# Substitutions in a nanobody designed against NsrR

The target is the HTH-type transcriptional repressor NsrR from Cardiobacteriaceae.

Target sequence: MLRITKESEYAFLLLSALLAEDDTPKSATALAEMTGIAGPMTGKVLKRLVRFNILSSTRGSRGGYTLARPAENISALQVVEAMEGAPELVDCAHGECNCAFADFCTISPFWQQLNDDIQSMLAAKSLADMQRDERRVRTQNQTIQVPIKNIRA

Starting nanobody (VHH), numbered sequentially along the chain: EVQLVESGGGLVQAGGSLRLFCAASGFKVSIYDTAWLRQAPGKRREWVATIDHLGNIYYADSVKDRFTISRDNAKNTVSLQMNSLKPEDTAIYFCARSVYVISDSQIDAIKYWGQGTQVTVSS

All structures and effects on binding described here are computational predictions, not measurements.

## 1. V99S

With V99S in CDR3, the nanobody is predicted to bind about as tightly as the starting design, which remains the reference, the best design so far. The valine lies against Q78 and E81 of the target. Serine gives up that packing but forms a hydrogen bond to the backbone of target F52, while its own backbone bonds to target N53. Binder K28 also comes to rest on target D116. The new contacts plausibly offset the loss of nonpolar surface.

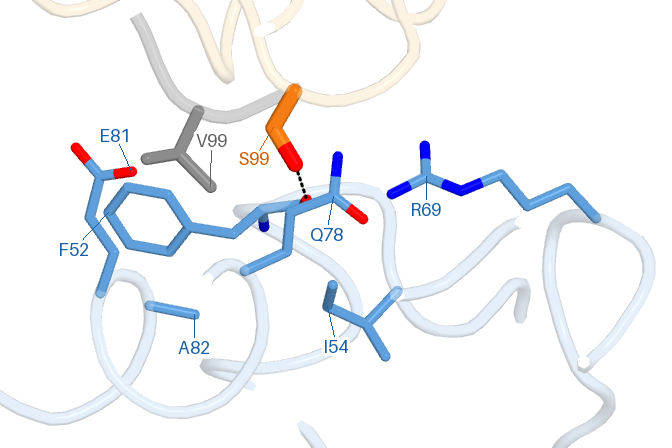
V99S, with the old side chain in gray, the new one in orange and target residues, including F52, Q78 and E81, in blue. Only one of the repeated predictions is pictured each time, with dashes for its possible hydrogen bonds; some don't hold up in repeat predictions, and the text doesn't count them.

## 2. K111L

The CDR3 substitution K111L gives a design that is predicted to bind far more tightly, and it becomes the reference. Lysine has no stable contact with the target, whereas leucine packs against target F52. Elsewhere, the backbones of binder Y100 and D108 gain hydrogen bonds to target N53 and R51, respectively, and binder K28 meets target D116. Two effects may contribute: leucine offers the aromatic ring a nonpolar partner, and a positive charge is removed from the vicinity of target R48 and R51.

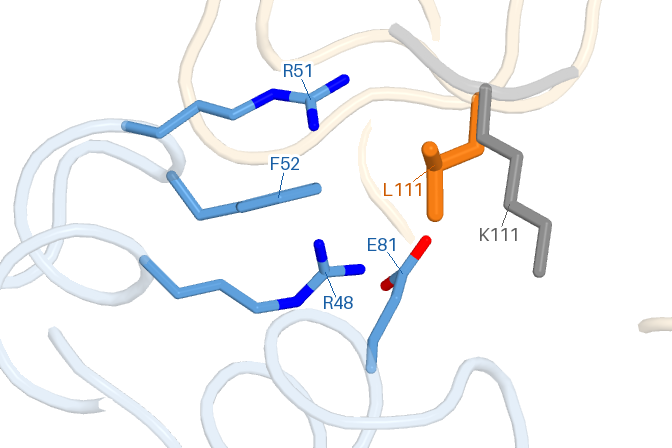
K111L near target R48, R51, F52 and E81, with the old binder laid onto the new pose.

## 3. S98K and V101Q

When S98K and V101Q are made together in CDR3, the design is predicted to bind far more weakly, and neither is kept. In the reference, binder S98 only grazes target E81, and binder V101 does the same at target N53. The variant cannot be placed reliably on the target, so its contacts are unknown. Longer side chains may disturb the loop on either side of binder V99 and Y100, but the effects of the two substitutions cannot be separated.

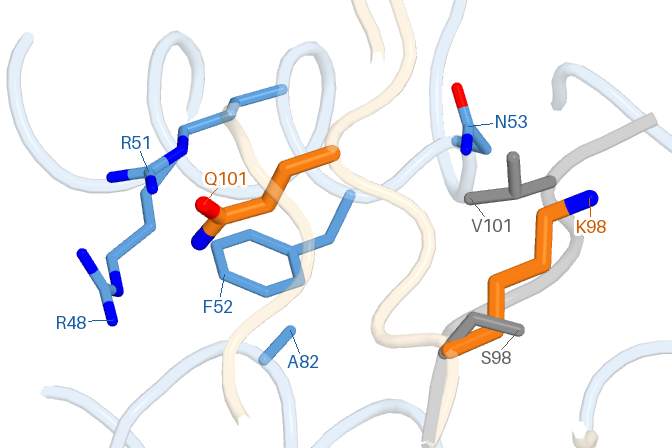
S98K and V101Q laid onto the earlier design's pose, with target R48, R51, F52, N53 and A82.

## 4. S98H

A design carrying only S98H in CDR3 is predicted to bind more weakly, so serine stays. Histidine, like serine, makes only marginal contact with target E81, and the contacts therefore do not explain the loss. One possibility is that the loop has little room for a ring at this position.

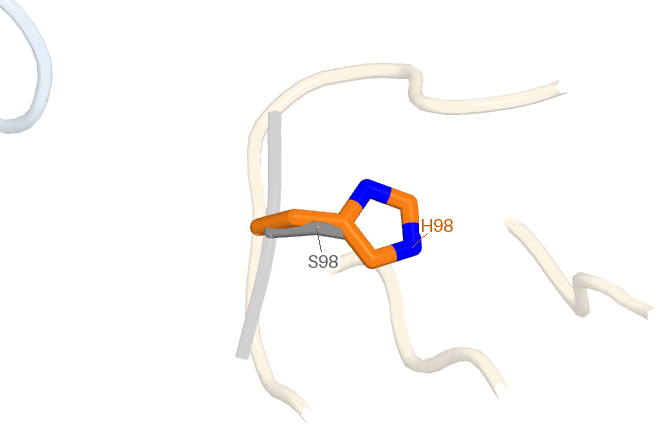
S98H, with no target residue close enough to be drawn.

## 5. V99I

With V99I in CDR3, the nanobody is predicted to bind more tightly, and this substitution joins K111L in the reference. Isoleucine preserves the packing of valine against target F52, Q78 and E81, as well as the backbone hydrogen bond to target N53, and it also reaches target A82. Both side chains are nonpolar and branched at the beta carbon, so the extra carbon probably fills spare space without reshaping the loop.

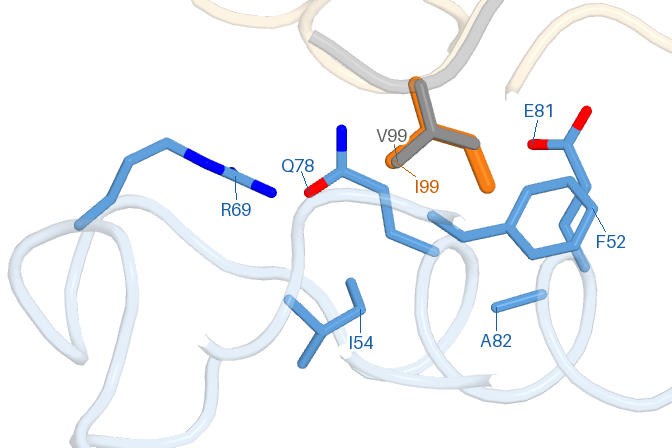
V99I among target residues including F52, Q78, E81 and A82.

## 6. S98A

S98A in CDR3 leaves predicted binding essentially unchanged and is not carried forward. The faint contact of serine with target E81 disappears, and alanine finds no steady partner. In the framework, binder E1 now lies near the similarly charged target E96. The serine hydroxyl seems dispensable, and comparison with histidine suggests that small size matters more here than hydrogen bonding.

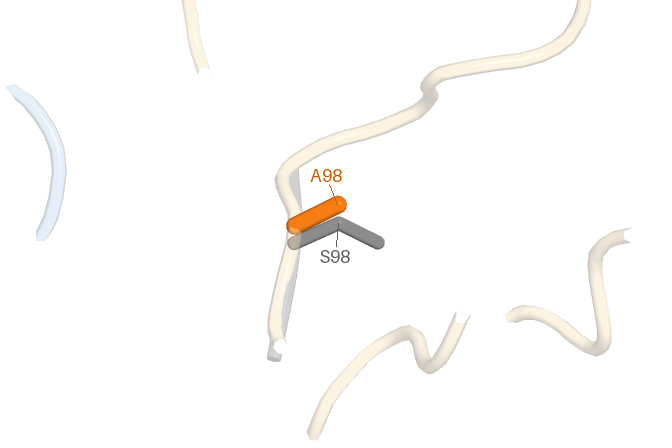
S98A, with no target residue near enough to appear.

## 7. L111E

The design with L111E in CDR3 is predicted to bind about as tightly as the reference, which keeps leucine. Glutamate still lies against target F52 and adds salt bridges to target R48 and R51. These bring no net gain, perhaps because exposed charges must shed water in order to pair. Since an acidic and a nonpolar residue serve equally well, the earlier gain may reflect contact with target F52 and removal of the lysine more than a need for leucine itself.

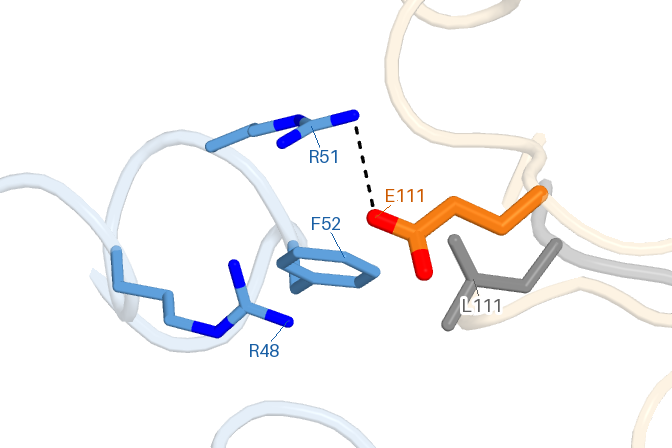
L111E beside target R48, R51 and F52.

## 8. Y32F and L111N

Combining Y32F in CDR1 with L111N in CDR3 makes little difference to predicted binding, and the reference stands. Binder Y32 packs against target L77, E81 and Q119 and forms a hydrogen bond to the last of these. Phenylalanine loses the bond but retains the packing and extends it to target A86. Asparagine at binder position 111 stays against target F52 and adds a hydrogen bond to target R51. Both substitutions appear tolerated, although opposing effects could cancel.

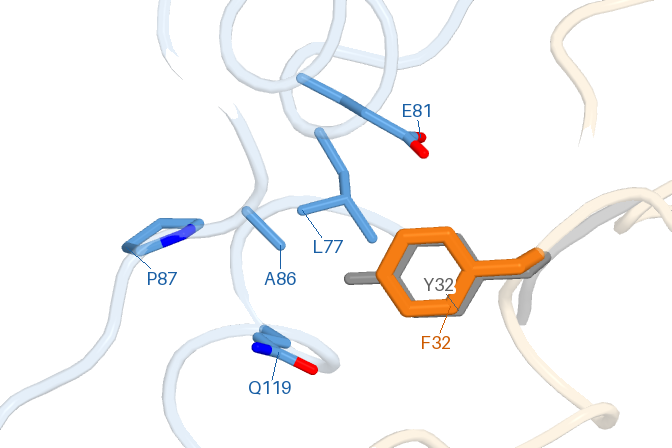
Y32F with target L77, E81, A86, P87 and Q119.

## 9. L111I

With L111I in CDR3, the nanobody is predicted to bind about as tightly as before, so leucine is retained. Its isomer isoleucine keeps the contact with target F52 and also touches target G85. The added contact brings no evident benefit, which suggests that the position is insensitive to where the side chain branches.

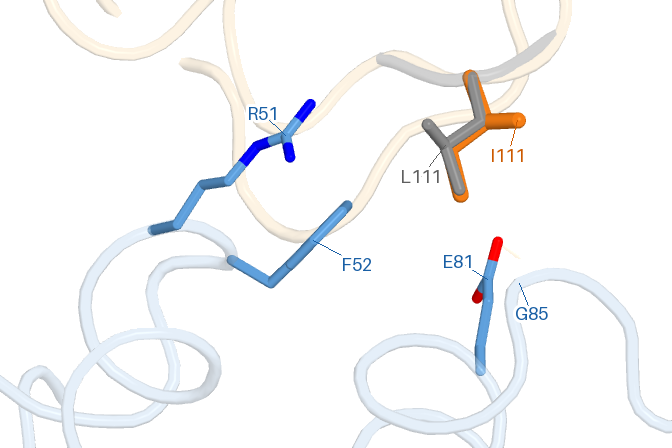
L111I with target R51, F52, E81 and G85.

## 10. D33T and L111F

D33T in CDR1 and L111F in CDR3 together yield a design that is predicted to bind far more weakly, and both are set aside. In the reference, binder D33 forms a hydrogen bond to target Q78 and binder L111 rests on target F52. No dependable arrangement of the complex emerges for the variant. Threonine may fail to replace the aspartate's hydrogen bond, or phenylalanine may be too bulky for its site. The tolerance of position 111 casts some suspicion on D33T, but neither substitution is tested alone.

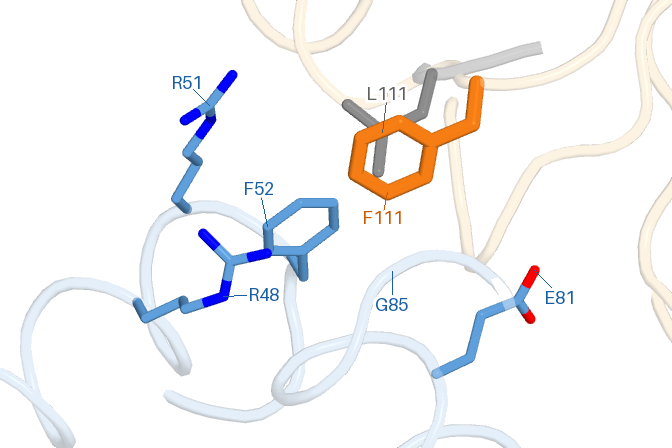
L111F with target R48, R51, F52, E81 and G85.

## 11. F27T

Predicted binding is about the same after F27T in CDR1, and the reference is unchanged. Phenylalanine merely brushes target D116 and Q119, while the smaller threonine has no persistent contact. The ring thus appears to contribute little at this edge of the interface.

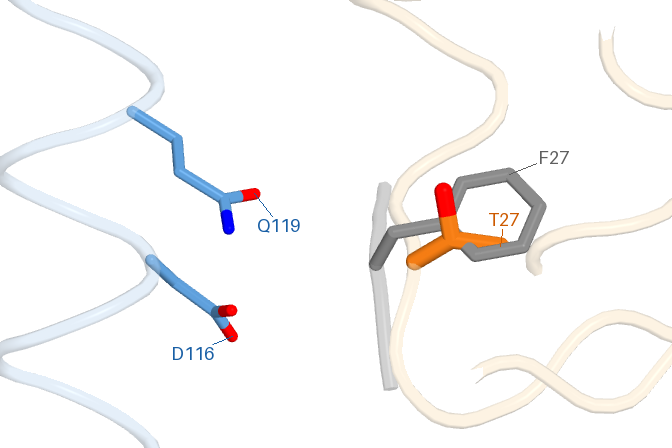
F27T near target D116 and Q119.

## 12. Y32F and L111I

Pairing Y32F in CDR1 with L111I in CDR3 gives a design predicted to bind on a par with the reference, and neither is adopted. Phenylalanine again exchanges the hydrogen bond to target Q119 for contact with target A86, and isoleucine stays on target F52. Because L111I alone is neutral, this is clearer evidence that the tyrosine hydroxyl is optional. The ring, which lies against target L77, E81 and Q119 in both forms, is probably the useful part.

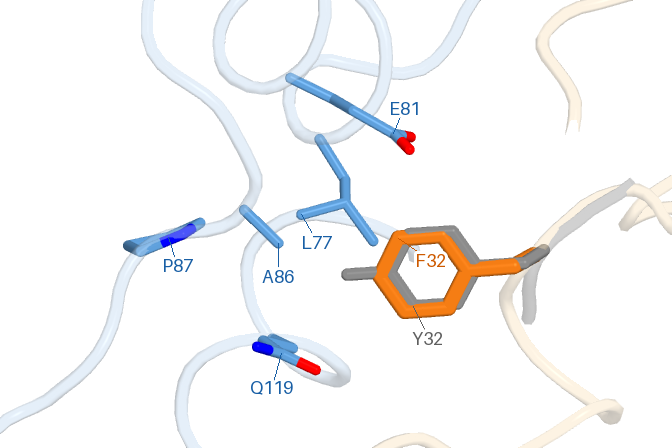
Y32F beside target L77, E81, A86, P87 and Q119.

## 13. R97Y

With R97Y at the start of CDR3, the nanobody is predicted to bind more weakly, so arginine is kept. Binder R97 forms a salt bridge with target E81. Tyrosine packs against the same glutamate and makes a hydrogen bond to it, and binder Y32 gains a hydrogen bond to it as well. These neutral contacts apparently do not make up for the arginine, whether because its complementary charge is missing or because a rigid ring fits the base of the loop less well.

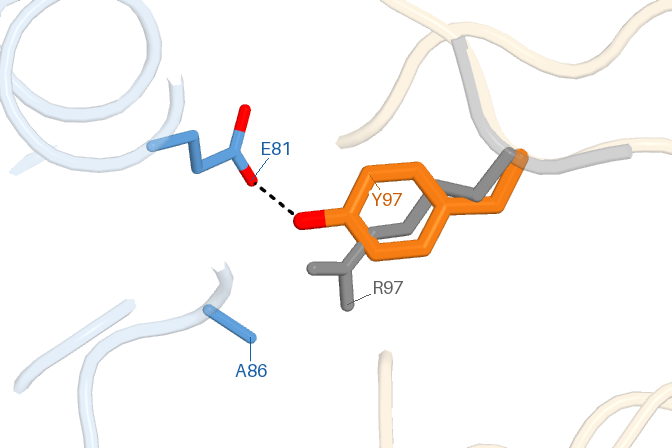
R97Y with target E81 and A86.

## 14. Y100R

The CDR3 substitution Y100R produces a design that is predicted to bind far more weakly and is not retained. In the reference, the tyrosine lies against target R69 while its backbone forms a hydrogen bond to target N53. The variant has no reliably modelled binding position. An aromatic ring is a good partner for an arginine side chain, so the substitution probably replaces favorable packing with repulsion between positive charges.

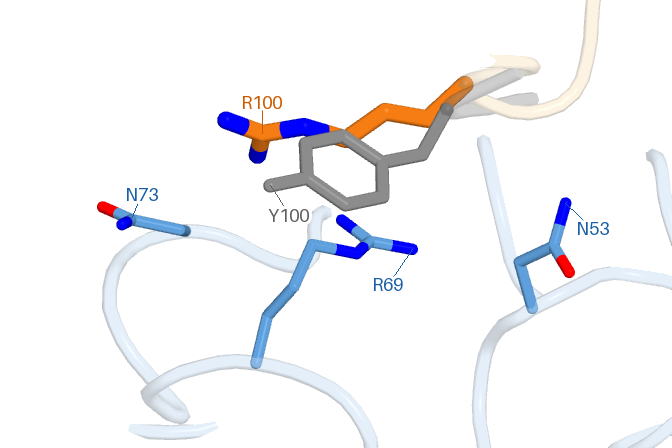
Y100R laid onto the earlier design's pose, with target N53, R69 and N73.

## 15. F27N

F27N in CDR1 has no appreciable effect on predicted binding, and phenylalanine stays. Asparagine replaces glancing contacts to target D116 and Q119 with a hydrogen bond to Q119. Meanwhile, binder L111 gains contact with target E81, and binder R97 loses its salt bridge to that residue. The gains and the loss may balance, which also suggests that the missing salt bridge need not be the whole explanation for R97Y.

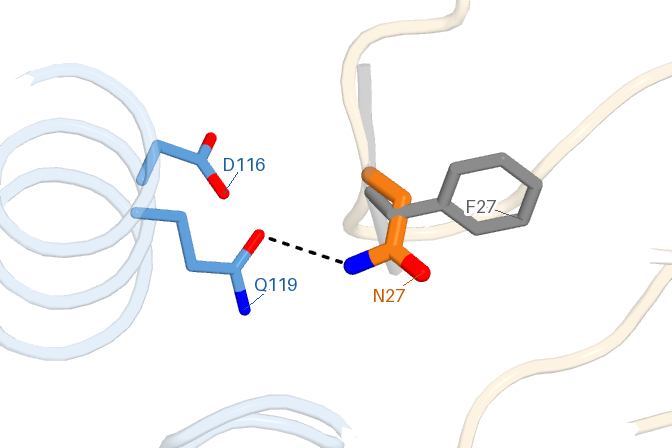
F27N near target D116 and Q119.

## 16. D108W

A design with D108W in CDR3 is predicted to bind far more weakly, and the reference keeps aspartate. The backbone of binder D108 forms a hydrogen bond to target R51. With tryptophan this bond is lost, and the residue only skims target R51 and F52. Since the bond comes from the main chain, the large indole probably acts by shifting the loop. Removing a negative charge near target R51 may add to the cost.

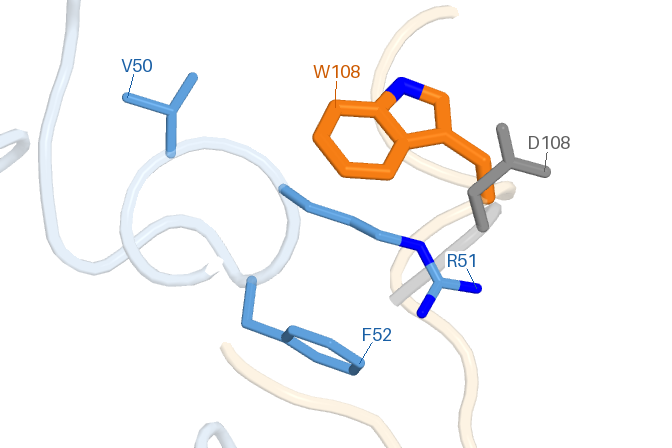
D108W with target V50, R51 and F52.

## 17. H53F and I110V

With H53F in CDR2 and I110V in CDR3, the nanobody is predicted to bind more tightly, and both enter the reference. Binder H53 forms a hydrogen bond to target Q78, whereas phenylalanine packs across target N73, S75 and Q78. Neither residue at binder position 110 has a lasting contact with the target, although the adjacent L111 gains one with target E81. Broader packing by the phenyl ring is the more direct explanation, but I110V could help by adjusting CDR3, so neither can be credited alone.

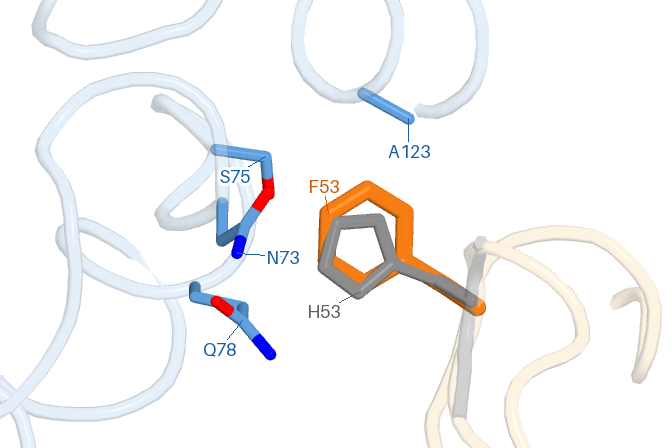
H53F with target N73, S75, Q78 and A123.

## The resulting design

The best design overall carries H53F, V99I, I110V and K111L. It is predicted to bind far more tightly than the starting nanobody, and its interface is modelled with confidence.

Final sequence: EVQLVESGGGLVQAGGSLRLFCAASGFKVSIYDTAWLRQAPGKRREWVATIDFLGNIYYADSVKDRFTISRDNAKNTVSLQMNSLKPEDTAIYFCARSIYVISDSQIDAVLYWGQGTQVTVSS

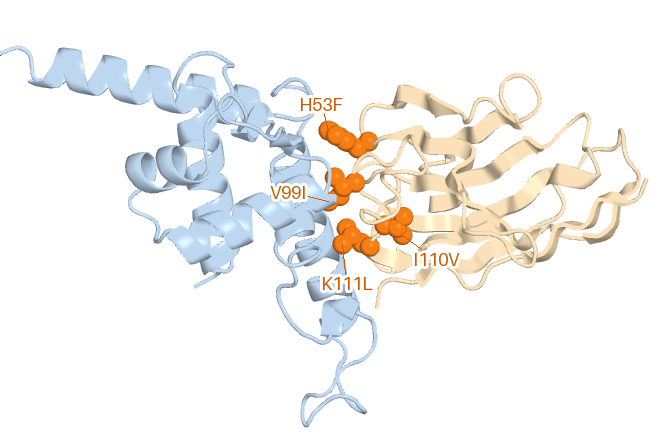
The whole final complex, with the target in pale blue, the binder in pale orange and the side chains that differ from the start as orange spheres.

## What the predictions favor against NsrR

The predictions favor a CDR3 that covers target F52 and the helical surface around target Q78, E81 and A82, with backbone hydrogen bonds to target R51 and N53. On the binder, isoleucine is the best residue tried at position 99. Position 111 accepts leucine, isoleucine or glutamate, and asparagine alongside Y32F, all of which touch target F52. The preferred residues nearby are arginine at 97 facing target E81, a small side chain at 98, tyrosine at 100 against target R69, and aspartate at 108.

In the binder's other loops, either tyrosine or phenylalanine suits position 32, and phenylalanine at 53 is favored in combination with valine at 110. Binder D33, which bonds to target Q78, is prudently kept, whereas position 27 tolerates smaller polar residues.

The predictions argue against a positive charge at binder position 100 or 111, both near target arginines, and against bulky rings at binder positions 97, 98 and 108. The pairs S98K with V101Q and D33T with L111F are also best avoided.